A nanobody against a thioredoxin domain-containing protein

An arginine on a helix stood out in the binding site, a positive charge among hydrophobic side chains and loop glutamates. It belonged to the target, a thioredoxin domain-containing protein from Gammaproteobacteria, and the binder was a 126-residue nanobody. All structures and outcomes described here were computed predictions, with no experiment behind them.

Target sequence: MRMRFPVLTQFDFHHRLAETPGTALVLFTAPGCGACRRMRAALAALAPEHPEWRIFEVDAGQDLALTREFEVFHLPGLFLYRGGRYHAALEVASIPARVEAAVDALSAQPPEEAP

Starting nanobody: QVQLVESGGGLVQAGGSLRLSCAASGRTDDFLVMGWFRQAPGKEREIVGAINLRDGSTYYADSVRGRVTISRDYAQNTVYLQMNSLKPEDTAVYYCAAAEFYARGAARRAQLYEYWGQGTQVTVSS

Predicted complex (target, then binder):
Amino acid sequence: MRMRFPVLTQFDFHHRLAETPGTALVLFTAPGCGACRRMRAALAALAPEHPEWRIFEVDAGQDLALTREFEVFHLPGLFLYRGGRYHAALEVASIPARVEAAVDALSAQPPEEAP
Amino acid sequence: QVQLVESGGGLVQAGGSLRLSCAASGRTDDFLVMGWFRQAPGKEREIVGAINLRDGSTYYADSVRGRVTISRDYAQNTVYLQMNSLKPEDTAVYYCAAAEFYARGAARRAQLYEYWGQGTQVTVSS
């Protein structure tokens, strides 16, 4: 059983991410979402191999303001931050190796514009 | 082993239409995006359009907007590019591409596509 990653809300999201150097991943989830649990498990499997990554969650059912801001229409939502700045919105199968490969590929590209 | 094969290219007069096909074979169930790119002589490869295979949403480059449509077969093994009102500027080699992840806002970035076809030549005469 895996506990959730540290949860961010609209009140601390932007400050916490702006202060986080390197790679940060933000996972938007809701209770009862099987796909969300699978992605959480994939990130949990990757976390020991990437101690420099910071992984956060947002409860999309509770924090409607962040969910609307990031235009999260389907769960889970997964976002990459680099150096405290928005980098990309990512869709990928919840398989650790594929998540890792996608993060590496996107990290080698310039950031996208935030929603 | 994944393979993408384009077909349907050829010579067409300005104002004409062509439909390109991209047949995908092998392990394709994990594709999340397919895109069409083109490269004219002496130019960088550029996006024509892309389709998110999960939700069907499409992206089209401004230079072709309103003149092209991307669609796919029910079997989802083939993606089409319908091009209408063709101009000599559309002359290029057209490539099909695919990836197993999708980054919103980044569909135009050729570097993010993992699989590529060999290309099919489209020539538009005046």
């Amino acid at each position: 059983m895996r506990m959730r990653f540290p949860v961010l809300t609209q009140f601390d999201f932007h400050h916490r991410l702006a202060e986080t150097p390197g790679t940060a991943l933000v996972l938007f989830t809701a209770p009862g979402c099987g796909a969300c649990r699978r992605m959480r498990a994939a990130l949990a499997a990757l976390a020991p191999e990437h101690p420099e990554w910071r992984i956060f969650e947002v409860d999309a059912g509770q924090d409607l303001a962040l969910t609307r801001e990031f235009e999260v229409f389907h769960l889970p939502g997964l976002f990459l931050y680099r150096g405290g700045r928005y980098h990309a919105a990512l869709e990928v199968a919840s398989i650790p190796a594929r998540v890792e490969a996608a993060v590496d590929a996107l990290s080698a590209q310039p950031p996208e514009e935030a929603p | 082993q994944v393979q993408l094969v384009e077909s349907g290219g050829g010579l067409v007069q300005a104002g004409g239409s062509l439909r390109l096909s991209c047949a995908a074979s092998g392990r394709t169930d994990d594709f999340l995006v397919m895109g069409w790119f083109r490269q004219a002589p002496g130019k960088e490869r550029e996006i024509v359009g892309a389709i998110n295979l999960r939700d069907g949403s499409t992206y089209y480059a401004d230079s072709v907007r309103g003149r092209v449509t991307i669609s796919r077969d029910y079997a989802q093994n083939t993606v089409y590019l319908q091009m209408n009102s063709l101009k000599p500027e559309d002359t290029a080699v057209y490539y099909c591409a695919a990836a197993e992840f999708y980054a919103r806002g980044a569909a135009r970035r050729a570097q993010l596509y993992e699989y590529w076809g060999q290309g099919t030549q489209v020539t538009v005469s005046s």

Numbering was sequential along each chain, without an antibody scheme. Each mutant was made from, and compared with, the best design so far, called the parent sequence.

1. Predicted affinity for the arginine 109 to leucine mutant fell sharply. In the binder's CDR3 loop, the arginine had rested against target Pro110 and formed a salt bridge with target Glu112. Leucine offered hydrocarbon surface but lacked the reach and charge, which probably mattered beside this acidic loop.

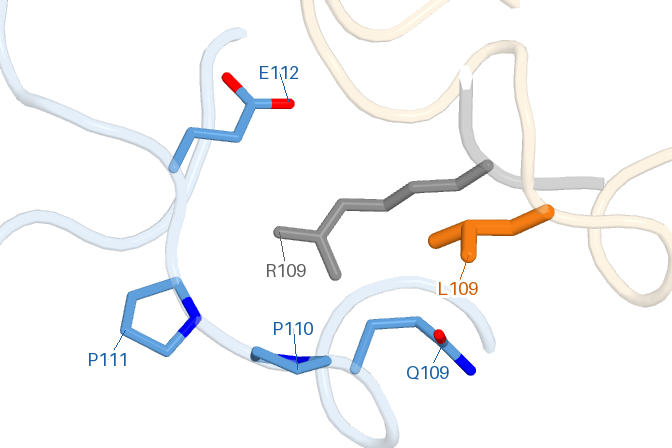
Arginine 109 to leucine near target Pro110 and Glu112, with the old side chain gray, the new one orange and target residues blue. Each close-up shows one of several predicted models, with close polar atoms joined by dashes; a bond that most other predictions lack is treated as absent in the text.

2. Combining leucine 32 to isoleucine in CDR1 with alanine 103 to proline in CDR3 gave a mutant predicted to perform far worse than the parent sequence. The leucine had touched target Glu91 and Val92, and the alanine target Leu106. Proline may have distorted CDR3, but no reliable complex emerged to show this.

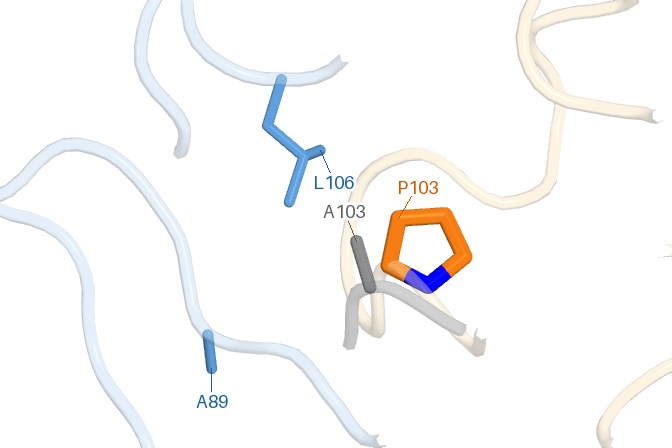
Alanine 103 to proline, with target Ala89 and Leu106.

3. Once phenylalanine 101 was changed to histidine, the nanobody became a much weaker predicted binder. This CDR3 ring had occupied a hydrophobic patch formed by target Leu90, Val92, Ala102, Ala105 and Leu106. The smaller, more polar imidazole presumably suited those side chains poorly.

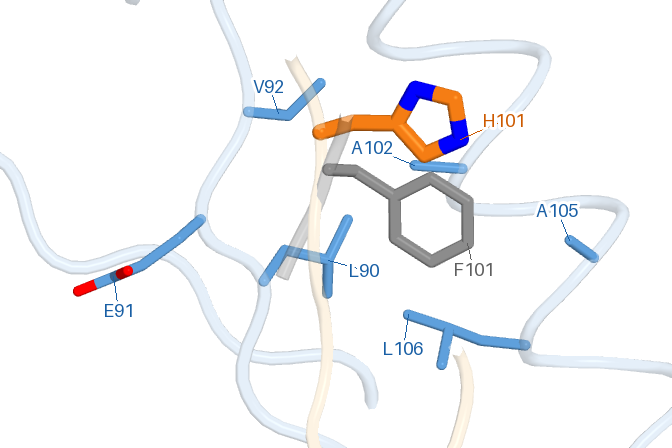
Phenylalanine 101 to histidine, with target Leu90, Val92 and Leu106.

4. Computed affinity for the arginine 109 to glycine mutant dropped steeply. Glycine left no side chain to meet target Pro110 or Glu112, and may also have loosened CDR3. As with leucine, the nanobody could not be placed with any certainty.

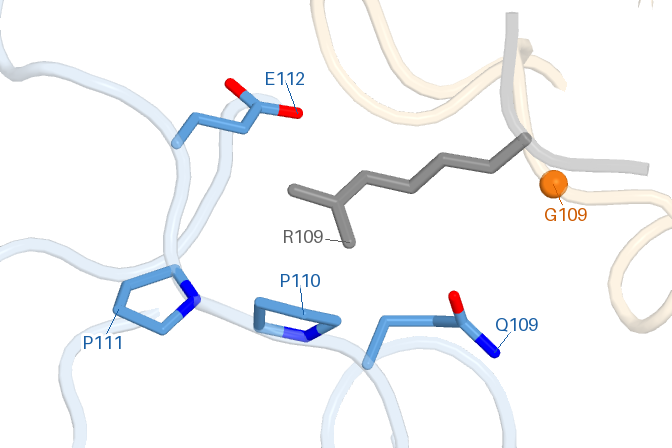
Arginine 109 to glycine, with target Pro110 and Glu112.

5. The mutant pairing phenylalanine 101 to histidine with arginine 109 to phenylalanine was predicted to fare far worse than the parent sequence. It put a polar ring where the hydrophobic patch had been covered and removed a charged partner of target Glu112. Histidine alone had already been very damaging, so the second substitution could not be judged.

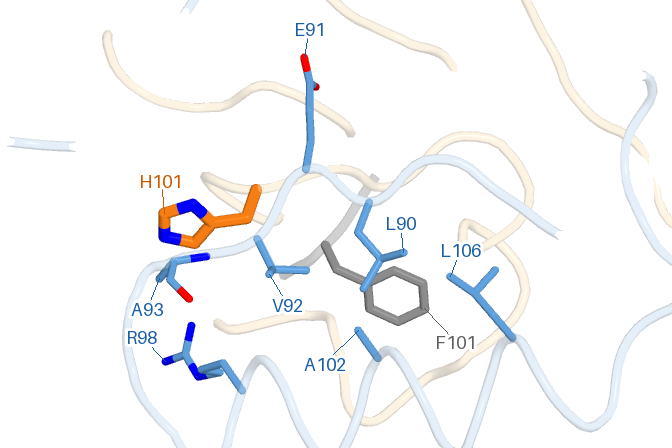
Phenylalanine 101 to histidine, with target Leu90, Val92, Ala102 and Leu106.

6. With alanine 106 to lysine and arginine 109 to tryptophan, both in CDR3, modelled binding became much weaker. The lysine kept alanine's contact with target Glu112, added a salt bridge to it, touched target Leu106 and hydrogen-bonded to the backbone of target Pro110. The tryptophan, however, only grazed target Gln109 and Glu112. Binder Arg108 also lost its salt bridge to target Glu112, and binder Phe101 its contact with target Ala105. These losses apparently outweighed the gains.

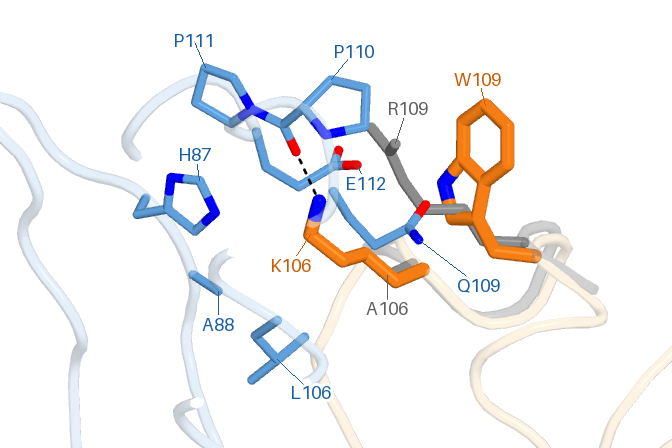
Alanine 106 to lysine and arginine 109 to tryptophan, with target Leu106, Gln109, Pro110 and Glu112.

7. Predicted affinity for the mutant carrying arginine 54 to tyrosine and phenylalanine 101 to tyrosine went far down. The CDR2 arginine had formed a salt bridge with target Glu91. Losing that charge, or bringing a hydroxyl into the hydrophobic patch, could each have been responsible.

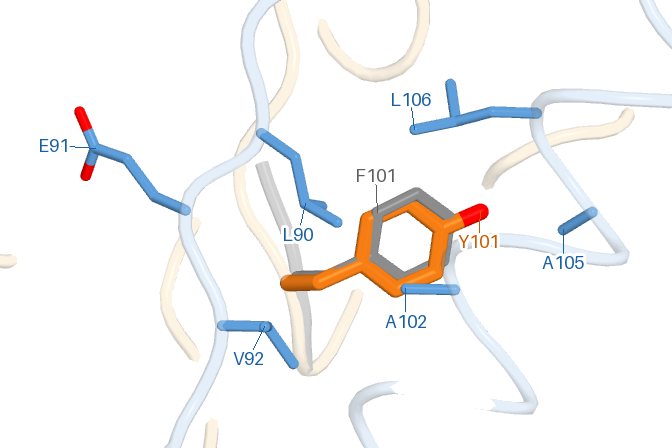
Phenylalanine 101 to tyrosine, laid onto the parent's pose, with target Leu90, Val92 and Leu106.

8. The leucine 112 to valine mutant was predicted to perform better, and it became the parent sequence. In CDR3, leucine had touched target Ala105, Leu106 and Gln109, whereas valine reached only Gln109. The backbone of binder Arg104 and Gly105 gained hydrogen bonds to target Glu112. Meanwhile, binder Arg104 gave up its bonds to the backbone of target Phe70 and Ala89, and binder Leu32 its contact with target Glu91. The smaller side chain may have let CDR3 settle differently.

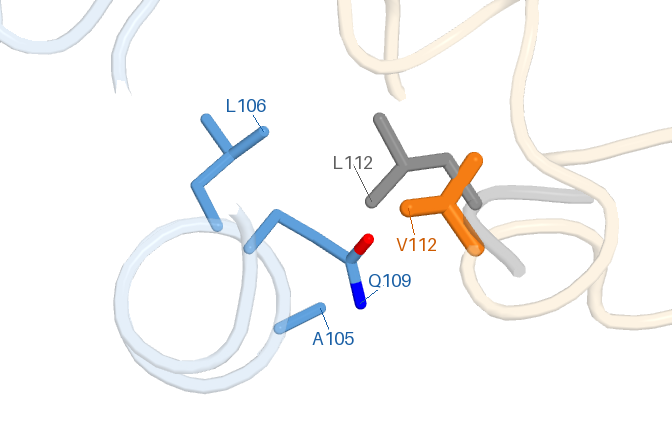
Leucine 112 to valine, with target Ala105, Leu106 and Gln109.

9. Once asparagine 52 to glutamate and arginine 104 to asparagine were introduced, the nanobody was expected to bind far more weakly. The CDR2 asparagine had hydrogen-bonded to target Glu91, and the CDR3 arginine's backbone to target Glu112. Both substitutions made the binder more negative near acidic residues, so repulsion was a plausible cause.

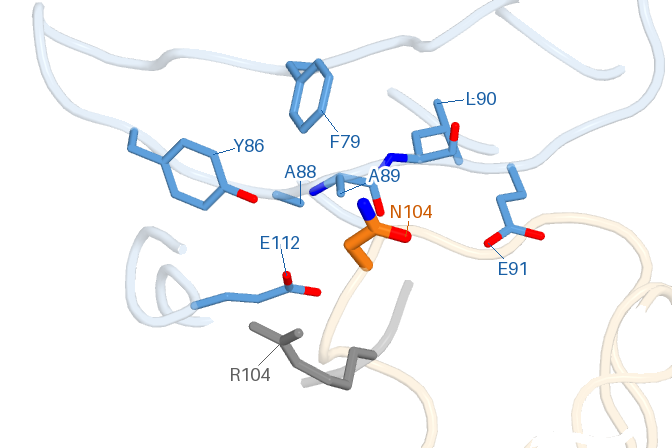
Arginine 104 to asparagine, laid onto the parent's pose, with target Ala89, Glu91 and Glu112.

10. Predicted affinity for the mutant with aspartate 30 to tryptophan and leucine 32 to isoleucine stayed about the same, and neither CDR1 substitution was kept. Tryptophan gave up the salt bridge to target Arg98 but lay against that residue and target Ile95. Isoleucine only brushed target Val92, where leucine had packed, while the backbone of binder Ala106 gained a hydrogen bond to target Glu112. The exchanges seemed to balance.

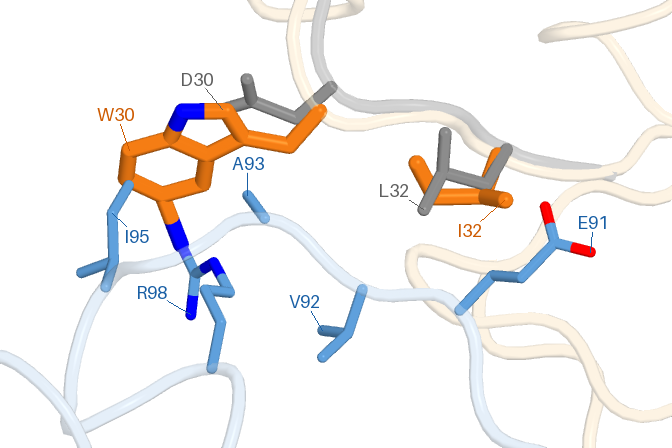
Aspartate 30 to tryptophan and leucine 32 to isoleucine, with target Val92, Ile95 and Arg98.

11. The mutant combining arginine 54 to phenylalanine with tyrosine 102 to histidine performed far worse in prediction than the parent sequence. Both original residues had converged on target Glu91, the arginine through a salt bridge and the CDR3 tyrosine through packing and a hydrogen bond between backbones. The arginine had also leaned on target His74. A poorer hold on the glutamate was likely, though neither substitution was isolated.

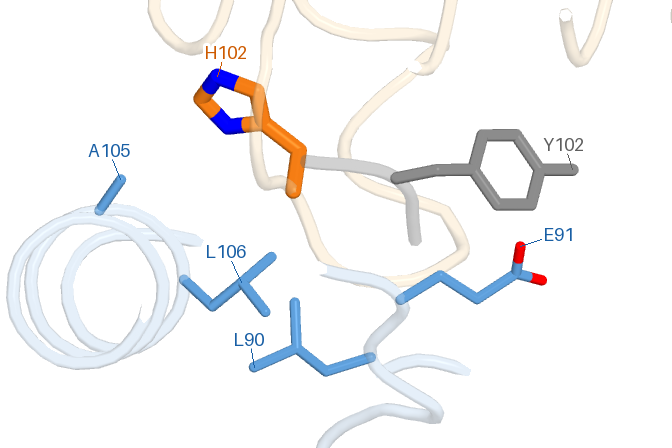
Tyrosine 102 to histidine, laid onto the parent's pose, with target Leu90 and Glu91.

12. With aspartate 30 to asparagine and arginine 109 to methionine, the nanobody became a much weaker predicted binder. The aspartate had paired with target Arg98, while the arginine in this parent merely rested on target Pro110. Earlier losses at position 109 cast suspicion on the methionine, but that modest contact did not explain so large a fall.

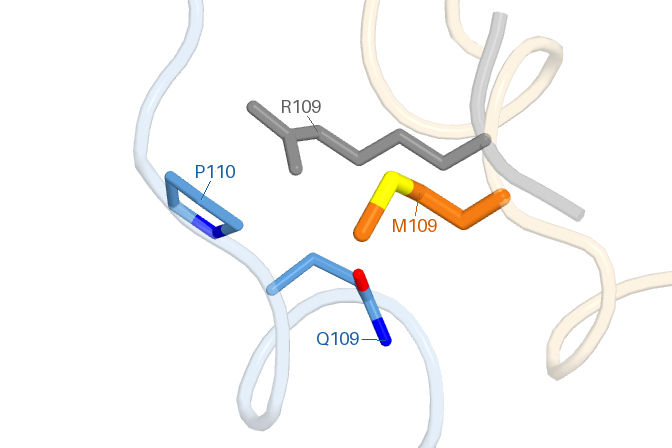
Arginine 109 to methionine, with target Gln109 and Pro110.

13. Computed affinity for leucine 32 to isoleucine alone was essentially unchanged, and the parent sequence was retained. Packing against target Val92 gave way to a glancing contact with target Glu91, and the backbone of binder Ala106 again bonded to target Glu112. This tolerance pointed to proline as the trouble in mutant 2, although the parent differed.

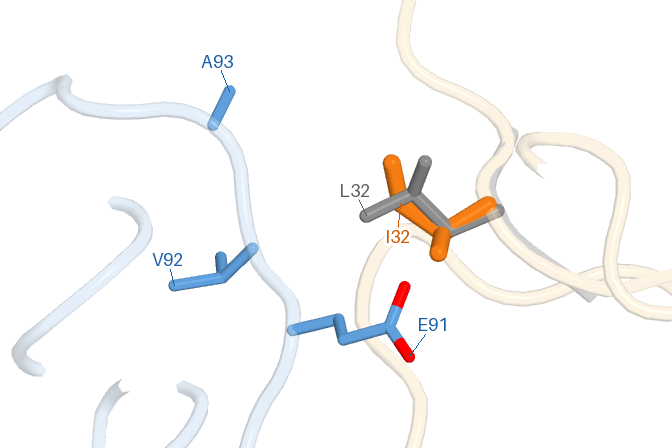
Leucine 32 to isoleucine, with target Glu91, Val92 and Ala93.

14. The mutant bearing asparagine 52 to aspartate and phenylalanine 101 to glutamine was predicted to do far worse than the parent sequence. An acid replaced a hydrogen-bond partner of target Glu91, and a polar amide replaced the ring in the hydrophobic patch. Either mismatch might have sufficed, and no dependable binding geometry was found.

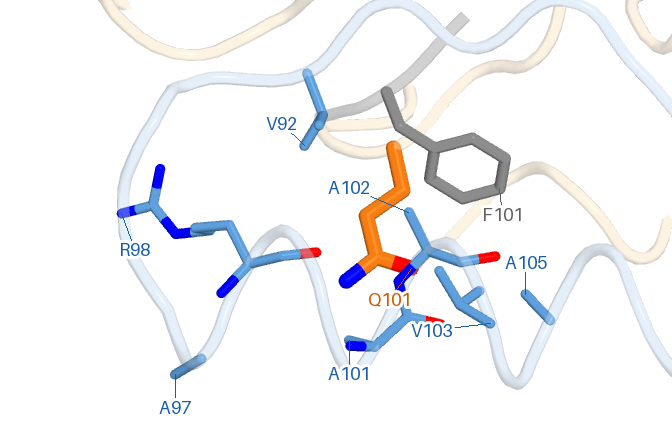
Phenylalanine 101 to glutamine, laid onto the parent's pose, with target Val92, Ala102 and Ala105.

15. Once leucine 32 to proline and glycine 105 to alanine were introduced, the nanobody became a tighter predicted binder, and both were carried forward. In CDR3, alanine kept glycine's backbone hydrogen bond to target Glu112 and added packing against it. Proline lost leucine's contact with target Val92 and only skimmed target Glu91, while binder Asp30 parted from target Arg98. Both substitutions restricted backbone freedom and may have steadied their loops, but neither could be credited alone.

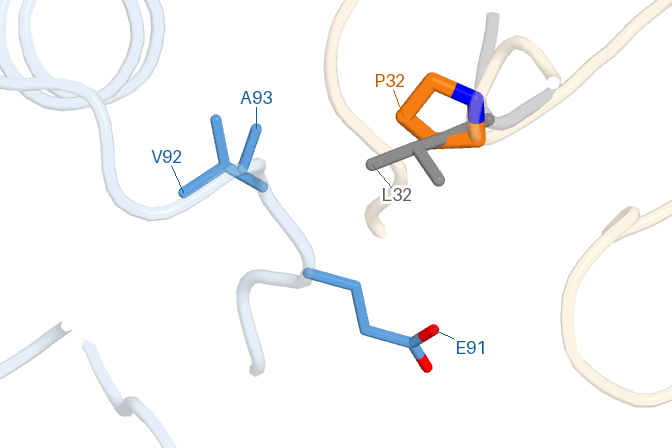
Leucine 32 to proline, with target Glu91, Val92 and Ala93.

16. Predicted affinity for the mutant with arginine 104 to lysine and valine 112 to isoleucine held roughly level, so neither CDR3 substitution was adopted. Lysine preserved the positive charge and the backbone hydrogen bond to target Glu112, but lost arginine's bond to the backbone of target Glu113. Isoleucine met target Gln109 as valine had.

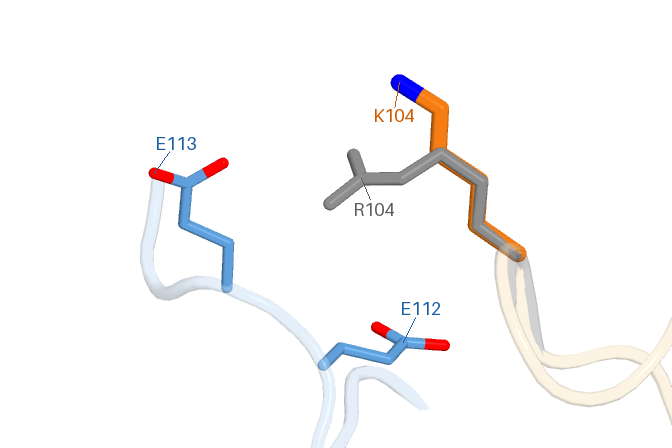
Arginine 104 to lysine, with target Glu112 and Glu113.

The best design was mutant 15, which carried leucine 32 to proline, glycine 105 to alanine and leucine 112 to valine. It was predicted to bind far better than the starting nanobody, and its interface was modelled with confidence.

Final nanobody: QVQLVESGGGLVQAGGSLRLSCAASGRTDDFPVMGWFRQAPGKEREIVGAINLRDGSTYYADSVRGRVTISRDYAQNTVYLQMNSLKPEDTAVYYCAAAEFYARAAARRAQVYEYWGQGTQVTVSS

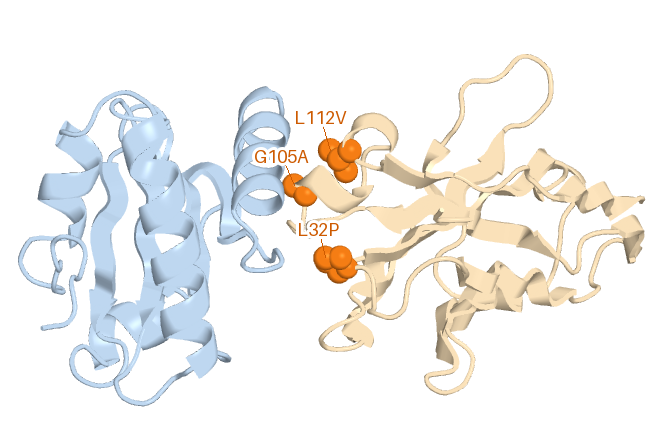
The final complex, with the target pale blue, the binder pale orange and the side chains that differ from the start as orange spheres.

The predictions favored a binder with a nonpolar aromatic ring, Phe101, on the patch around target Leu90, Val92 and Leu106. Target Glu91 was best served by a neutral hydrogen-bonding amide, a positive charge and a packing ring, supplied by binder Asn52, Arg54 and Tyr102, although these were altered only in double mutants. Along the target loop from Gln109 to Glu113, the favored binder had valine or isoleucine at 112, and a basic residue at 104 and alanine at 105, whose backbones bonded to target Glu112.

CDR1 was more forgiving. Binder position 32 accepted isoleucine or, alongside binder Ala105, proline, and the salt bridge from binder Asp30 appeared dispensable, with binder Asp29 and Glu100 pairing with target Arg98 in the final model. The predictions argued against polar side chains at binder position 101, acids facing target Glu91 and, probably, proline at binder position 103. They also favored keeping binder Arg109, since every mutant lacking it fared far worse, even though it was not among the final contacts.